# A nanobody interface on a mycobacterial FHA domain-containing protein

A loop proline, flanked by a valine and a leucine and with an arginine close by, marked the site examined here on an FHA domain-containing protein from Mycobacterium. The binder was a 122-residue nanobody. All structures were computed, and every statement about binding came from a predicted rating of the interface rather than a measurement.

Target sequence: MTRAPQPVLTVRTGPVQRTFSAGRDVIVGSDMAADLRIAHPLVGRAHLLLRFEQGNWIAIDNNSPNGIFVDGRRVPLVDIHDGLTVNLARPDGPRVAFEVGHHQGIVGLIPETDRIPAAEPPPPSPPGCR

Starting nanobody: QVQLVETGGGLVQAGGSLRLSCAASGNISSMLLLGWYRQAPGKQRELVAAILIIGSTYYADSVQGRFTISRDNAKNAVYLQMNSLTPEDTAVYFCNARAPRRGPSPDEYNYWGQGTQVTVSS

Predicted complex (target, then binder):
Amino acid sequence: MTRAPQPVLTVRTGPVQRTFSAGRDVIVGSDMAADLRIAHPLVGRAHLLLRFEQGNWIAIDNNSPNGIFVDGRRVPLVDIHDGLTVNLARPDGPRVAFEVGHHQGIVGLIPETDRIPAAEPPPPSPPGCR
Amino acid sequence: QVQLVETGGGLVQAGGSLRLSCAASGNISSMLLLGWYRQAPGKQRELVAAILIIGSTYYADSVQGRFTISRDNAKNAVYLQMNSLTPEDTAVYFCNARAPRRGPSPDEYNYWGQGTQVTVSS
């Protein structure tokens, strides 16, 4: 009765980290409604779209004003591998980092190592934010 | 496997127009990107225009407003309408289709045509 492992994507920008499961598109951008918000003047409202497609996560430039960059080169999309980084808006613009994984609801195992290498982001603000 | 064949290149005067066509032998409806690249002598290949799986389009800054990419799913084809051409547009133009990655070899998911020459005279 074991369900297949659920693909997940952990997305980091500065001190902020969020983890998403496959099943819907994820928006990274400057809009308050983005799934991961980056408040930067050159970042589009819904700048970057992340999608799980046919077994792979992909990062897609969602018609942004200034594009997305990998290794200093502007690209319309990129396959996400574990450890990929993307810059928004400029080759040296805001950095978005990715970790690729799966979640299966493992019982009793996850916290065996003492790992506080980066500050965990605070919980979202209470309801009432737009 | 998908085979791509470009047609429509040729010689044209500056200010003129050309329409490139790319016929695909395989299904292109699920591609992440359908696009056109170009390569001028001594330069690296650059992306000129693309249709992304999300339905949006991409254009290089140098061609924005002059070039239009489109597709015809019934004909399994991709087009590039090029207007207001200048000598700087002279290059070999390549059709590209990119599937989701399925392994380490680009040949298994990144398909290219053989190219068609576009020459813009002053």

Residues were numbered sequentially along each chain, not by an antibody scheme. Mutations always refer to the binder, and each mutant was built on and compared with the baseline, the best design up to that point.

## Contacts across the three CDRs

The first mutation was Leu33Phe, in CDR1, where the leucine lay against target Pro76 and Leu77. Relative to the starting design, it made the predicted interaction much weaker. No reliable pose emerged, so crowding by the larger ring could only be inferred.

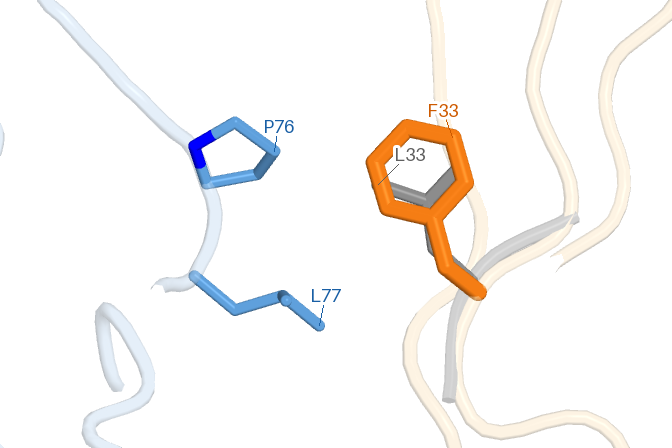
Leu33Phe overlaid on the earlier pose near target Pro76 and Leu77, with the old side chain in gray, the new one in orange and target residues in blue. Dashes in these pictures mark polar contacts in a single prediction; the description keeps to bonds found in a majority of the models.

Ile54Met altered a CDR2 residue that rested on target Leu49, Ile60 and Asn62. The predicted outcome was a large loss of affinity. The complex could not be modelled with confidence; possibly flexible methionine filled this patch less well than the compact, β-branched isoleucine.

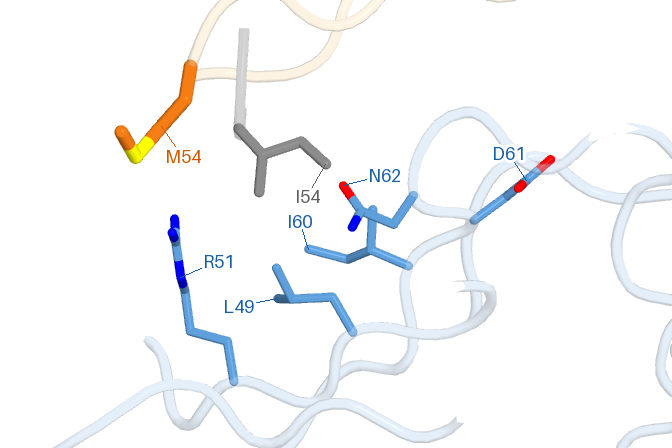
Ile54Met overlaid on the earlier pose, with target Leu49, Ile60 and Asn62.

Ser30Asn/Arg98Thr replaced a CDR1 serine that grazed target Gln54 and a CDR3 arginine that contacted target Leu77 and formed a salt bridge with Asp79. Calculations indicated that the pair strongly disfavored complex formation. Again the binder found no dependable placement. Removing the charge pair was a plausible cause, although neither mutation was examined alone.

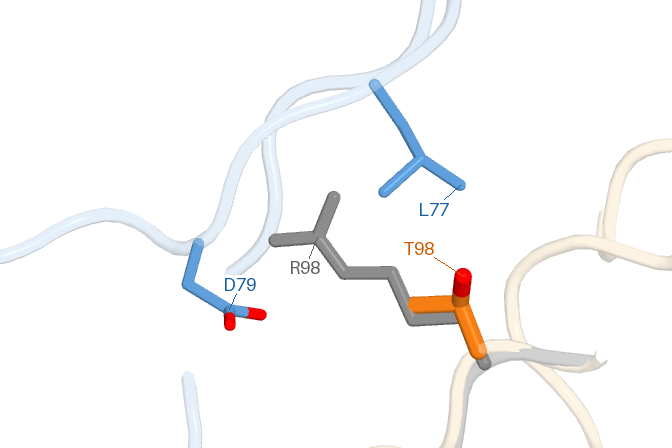
Arg98Thr overlaid on the earlier pose, with target Leu77 and Asp79.

Arg101Lys/Tyr109Trp changed two CDR3 residues: the arginine made a backbone hydrogen bond to target Asn56, and the tyrosine had no persistent target contact. Binding was predicted to improve, and this mutant became the baseline. Lys101 kept the backbone bond and Trp109 also lacked a stable contact, while the pose shifted and binder Trp112 reached target Pro127. The mutated residues' own contacts did not explain the gain.

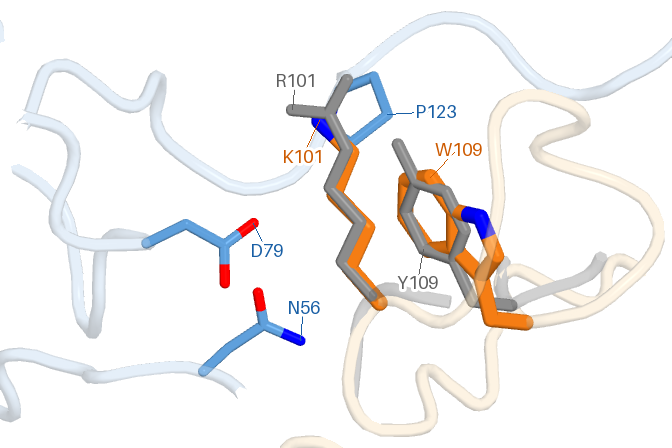
Arg101Lys/Tyr109Trp, with the old binder overlaid on the new pose and target Asn56, Asp79 and Pro123 drawn.

## Around target Arg74 to Leu77

Tyr58Phe removed the hydroxyl from a CDR2 ring that lay on target Arg74 and Pro76. Predicted recognition of the target was better than in the baseline, and the mutation was carried forward. In the adjusted pose, the ring also touched target Val75, and binder Tyr59 gained a backbone hydrogen bond to Arg74. The less polar ring may have settled more closely against this loop.

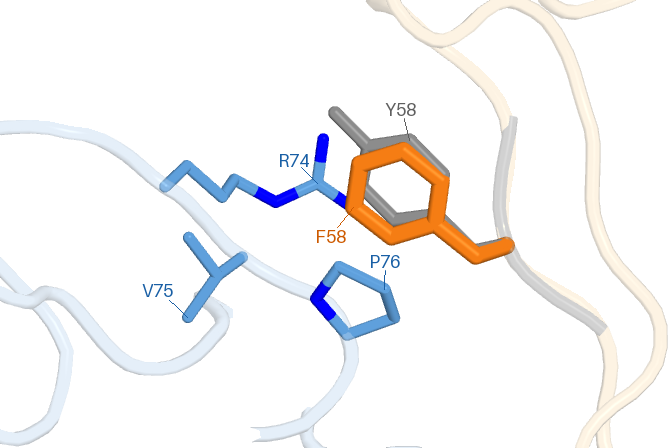
Tyr58Phe beside target Arg74, Val75 and Pro76.

Leu33Phe was then revisited on the new baseline, in which the leucine contacted target Leu77. It again made the computed interaction much weaker. The phenylalanine reached both Pro76 and Leu77, but the binder moved, losing the contact of its Phe58 with Val75 and the backbone bond from its Tyr59 to Arg74. The extra bulk appeared to push CDR2 off the loop.

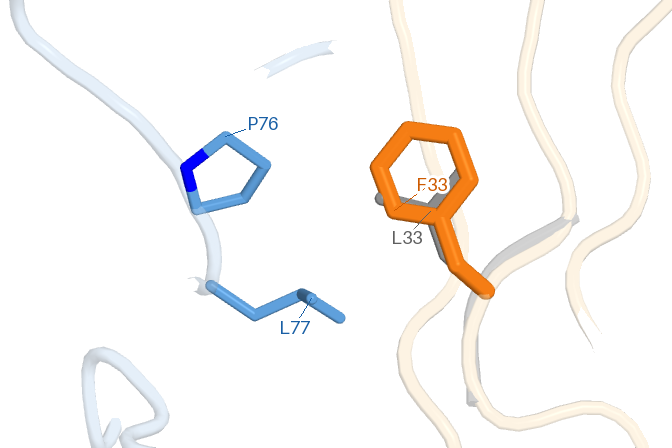
Leu33Phe near target Pro76 and Leu77, with the old binder overlaid on the new pose.

Tyr59Ile targeted the CDR2 residue whose backbone bonded to target Arg74. The predicted outcome was essentially no change in affinity, and Tyr59 was retained. Isoleucine preserved the bond despite a shift in pose, consistent with a contact that depended on the main chain.

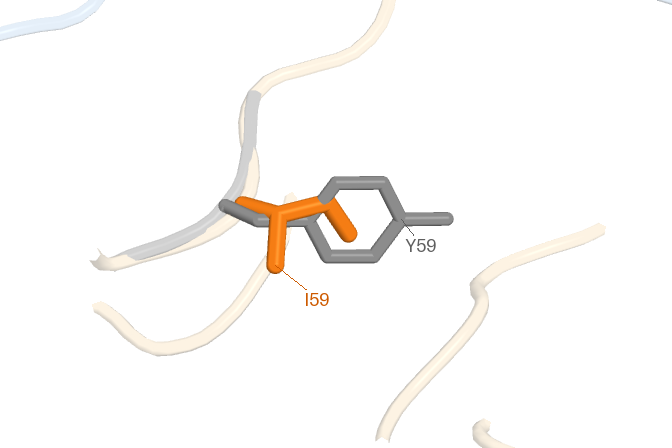
Tyr59Ile, with the old binder overlaid on the new pose and no target residue near enough to be drawn.

## The target's Ile58 and Ile60 and the adjoining loop

Leu32Trp enlarged a CDR1 residue that sat on target Ile58. Calculations indicated that it strongly disfavored complex formation. The indole spread across target Arg51, Glu53, Ile58 and Ile60, so wider contact did not mean a better interface. One possibility was that it shielded the charged side chains from water without adequate compensation.

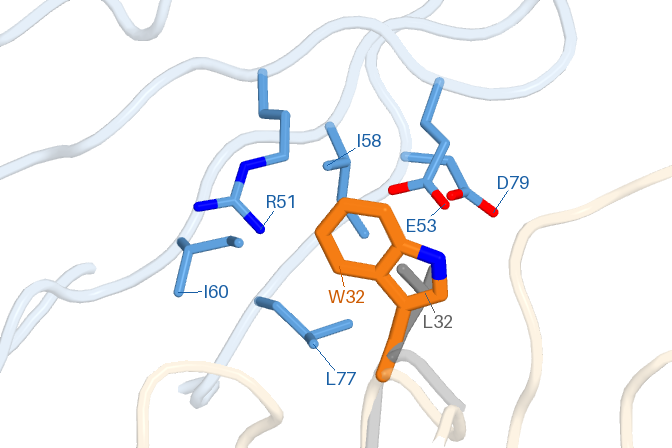
Leu32Trp against target Arg51, Glu53, Ile58 and Ile60.

Ile54Leu/Ser56Arg altered two CDR2 residues, the isoleucine touching target Ile60 and Asn62 and the serine touching Asn63. Binding was expected to be severely compromised. No credible pose was obtained. The altered branching at position 54, the long charged side chain at position 56, or both could have been responsible.

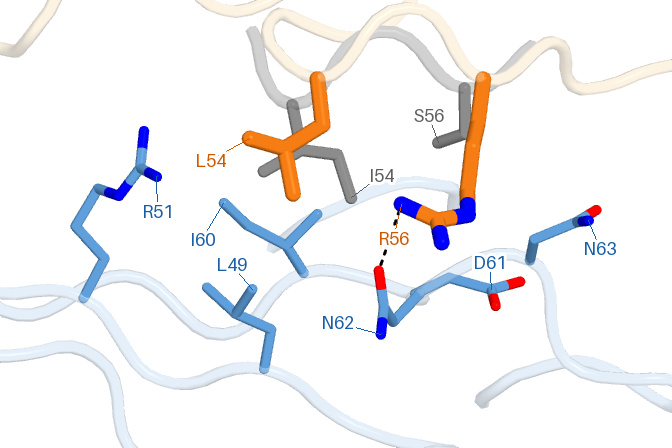
Ile54Leu/Ser56Arg near target Ile60, Asn62 and Asn63.

Leu52Thr placed a smaller, more polar residue at a CDR2 position that contacted target Pro76. Modelled recognition was better than in the baseline, and this mutant replaced it. The binder repositioned, and Thr52 lay against target Ile60. New contacts also formed from binder Leu32 to target Glu53, binder Ala50 to Pro76, and binder Ser56 to Asn62. The shorter side chain probably let its neighbors approach the target.

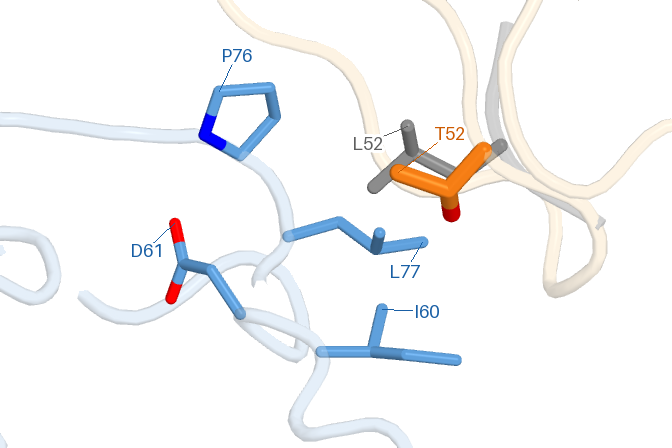
Leu52Thr with target Ile60, Asp61, Pro76 and Leu77.

Ser56Gln lengthened a CDR2 residue that now hydrogen-bonded to the backbone of target Asp61 and touched Asn62 and Asn63. Relative to the baseline, it made the predicted interaction much weaker. Glutamine bonded to the Asn63 backbone instead, and the pose moved. Binder Ser30 gained hydrogen bonds to target Gln54 and binder Leu32 traded Glu53 for Leu77, but binder Leu47 and Ala50 both left Pro76. The longer side chain seemed unable to fit the serine's niche without displacing the binder.

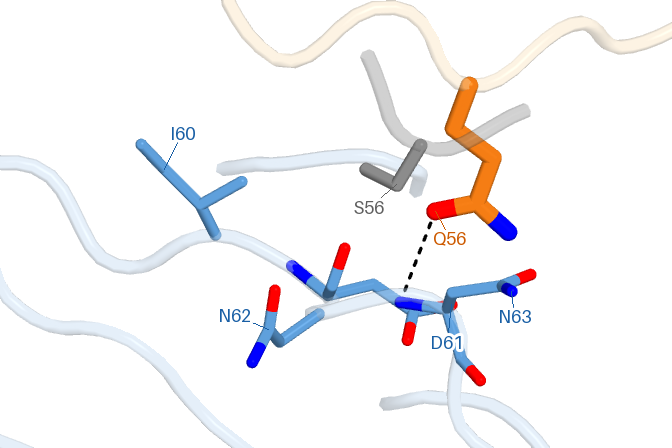
Ser56Gln beside target Asp61, Asn62 and Asn63.

## CDR3 and CDR2 on either side of the site

Lys101Tyr replaced a CDR3 lysine that kept its backbone bond to target Asn56 and, by this stage, packed against and formed a salt bridge with Asp79. The predicted outcome was a loss of affinity. Tyrosine preserved the backbone bond but turned toward target Ile110 and Asp114. In the shifted pose, binder Thr52 gained target Leu77, while the salt bridge from binder Asp61 to target Arg74 disappeared. Losing both charge pairs may have outweighed the new packing.

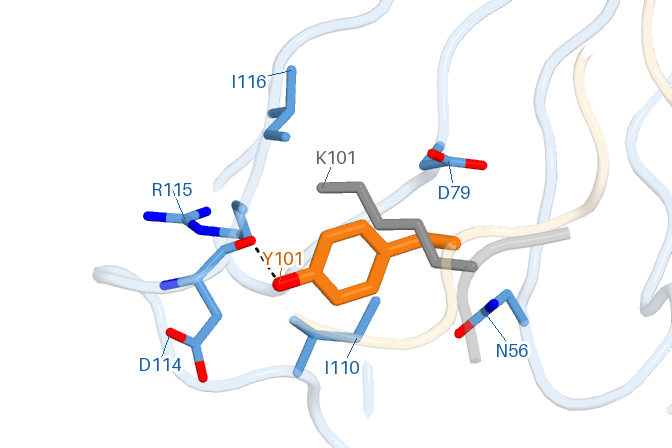
Lys101Tyr with target Asn56, Asp79, Ile110 and Asp114, the old binder being overlaid on the new pose.

Ala50Tyr/Pro100Asn changed a CDR2 alanine on target Pro76 and a CDR3 proline on target Gln54. Calculations indicated that the pair strongly disfavored complex formation. Asn100 hydrogen-bonded to target Asn56 and the Glu53 backbone, and further polar contacts appeared as the binder moved. Tyr50 still touched Pro76, but binder Leu47 and Phe58 lost it, and Phe58 also left Val75. The tyrosine may have wedged the surfaces apart, although loss of the proline's rigidity could also have contributed.

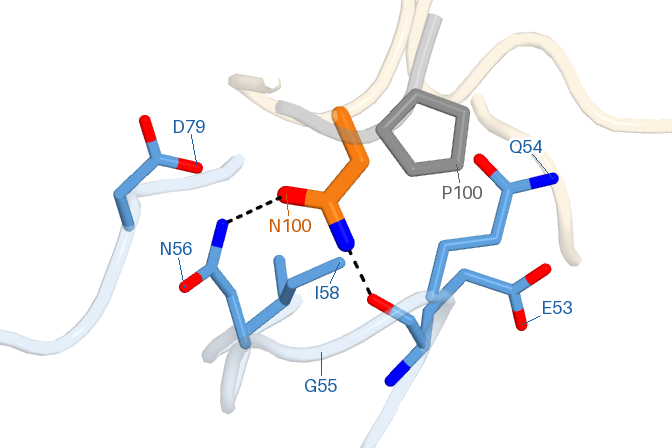
Pro100Asn near target Glu53, Gln54 and Asn56.

Ile53Leu altered a CDR2 residue that only brushed target Arg51 and Ile60. Binding was expected to be largely unaffected, and the baseline was kept. Leucine contacted target Glu53, Ile58 and Ile60 without evident benefit, suggesting that either aliphatic shape could be accommodated.

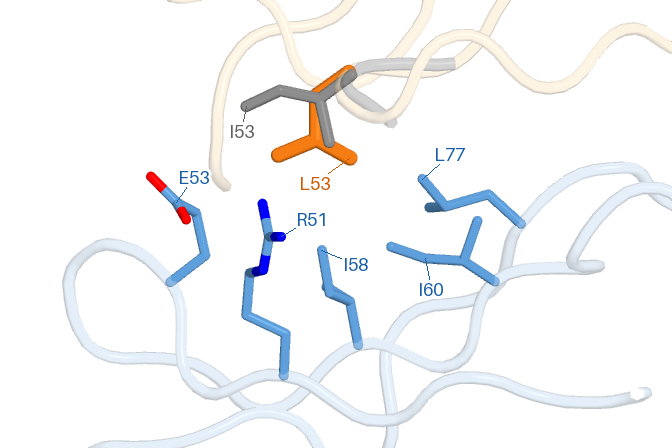
Ile53Leu with target Arg51, Glu53, Ile58 and Ile60.

Trp109Tyr restored the original residue at a CDR3 position with no lasting target contact. Predicted recognition was about equal to that of the baseline, which kept Trp109. Tyrosine likewise made no stable contact. The result pointed to Arg101Lys as the likelier source of the earlier gain, though the background had since changed. The salt bridge from binder Lys101 to target Asp79 was lost here at no clear cost, so that bridge alone was probably not decisive.

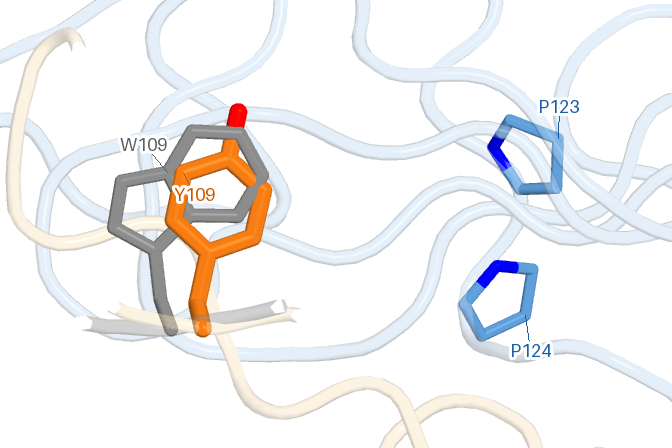
Trp109Tyr near target Pro123 and Pro124.

Ser56Asn/Trp109Gly replaced the serine nestled against target Asp61, Asn62 and Asn63, together with the tryptophan that had no regular target partner. The pair made the computed interaction much weaker than in the baseline. The new asparagine hydrogen-bonded to target Asn62 rather than the Asp61 backbone. As the pose shifted, binder Ile54 left target Leu49 and Asn62, and binder Thr57 lost its backbone bond to Asn63. These local losses implicated position 56, but glycine could also have loosened CDR3.

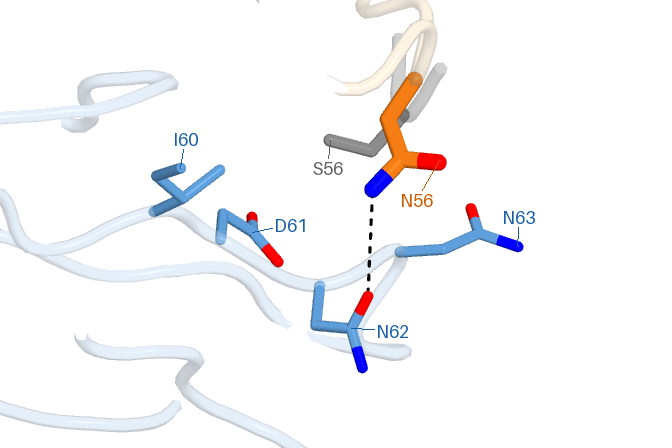
Ser56Asn beside target Asp61, Asn62 and Asn63.

## The assembled interface

The best design overall was Leu52Thr/Tyr58Phe/Arg101Lys/Tyr109Trp. Its interface was modelled with confidence, and its predicted binding was far better than that of the starting nanobody.

Final nanobody: QVQLVETGGGLVQAGGSLRLSCAASGNISSMLLLGWYRQAPGKQRELVAAITIIGSTFYADSVQGRFTISRDNAKNAVYLQMNSLTPEDTAVYFCNARAPKRGPSPDEWNYWGQGTQVTVSS

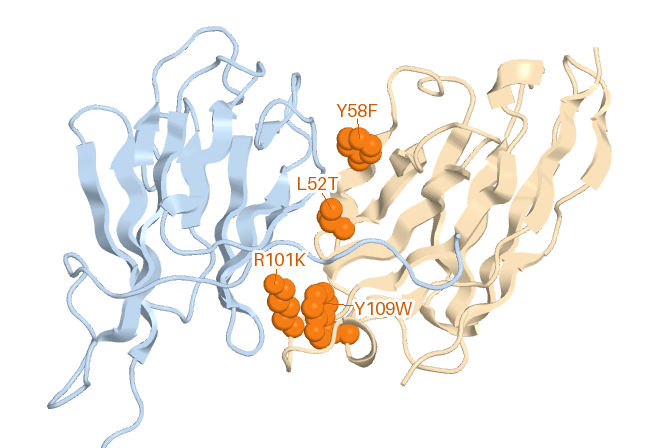
The final complex, with the target in pale blue, the binder in pale orange and side chains that differ from the start as orange spheres.

The predictions favored a close, nonpolar fit around target Pro76, supplied by binder Leu33, Leu47, Ala50 and Phe58. At position 58, phenylalanine was preferred to tyrosine and also covered target Arg74 and Val75. Over target Leu49, Ile58 and Ile60, they favored modest side chains: binder Leu32, Thr52 and Ile54. Small, polar Ser56 suited the backbone of target Asp61, and every mutant that enlarged it fared much worse, although only glutamine was examined alone.

The favored design also paired binder Asp61 with target Arg74 and placed basic residues, Arg98 and Lys101, near target Asp79. Backbone hydrogen bonds from binder positions 57, 59 and 101 supported this arrangement. Position 53 tolerated leucine, position 59 isoleucine, and position 109 either tyrosine or tryptophan.

The predictions argued against large aromatics at positions 32 and 33, methionine at 54, a longer side chain at 56 and tyrosine at 101. On the weaker evidence of double mutants, they also discouraged bulk at 50 and removal of Arg98 or Pro100. Overall, they favored side chains compact enough to let CDR2 lie close to the target over larger ones that added contacts of their own.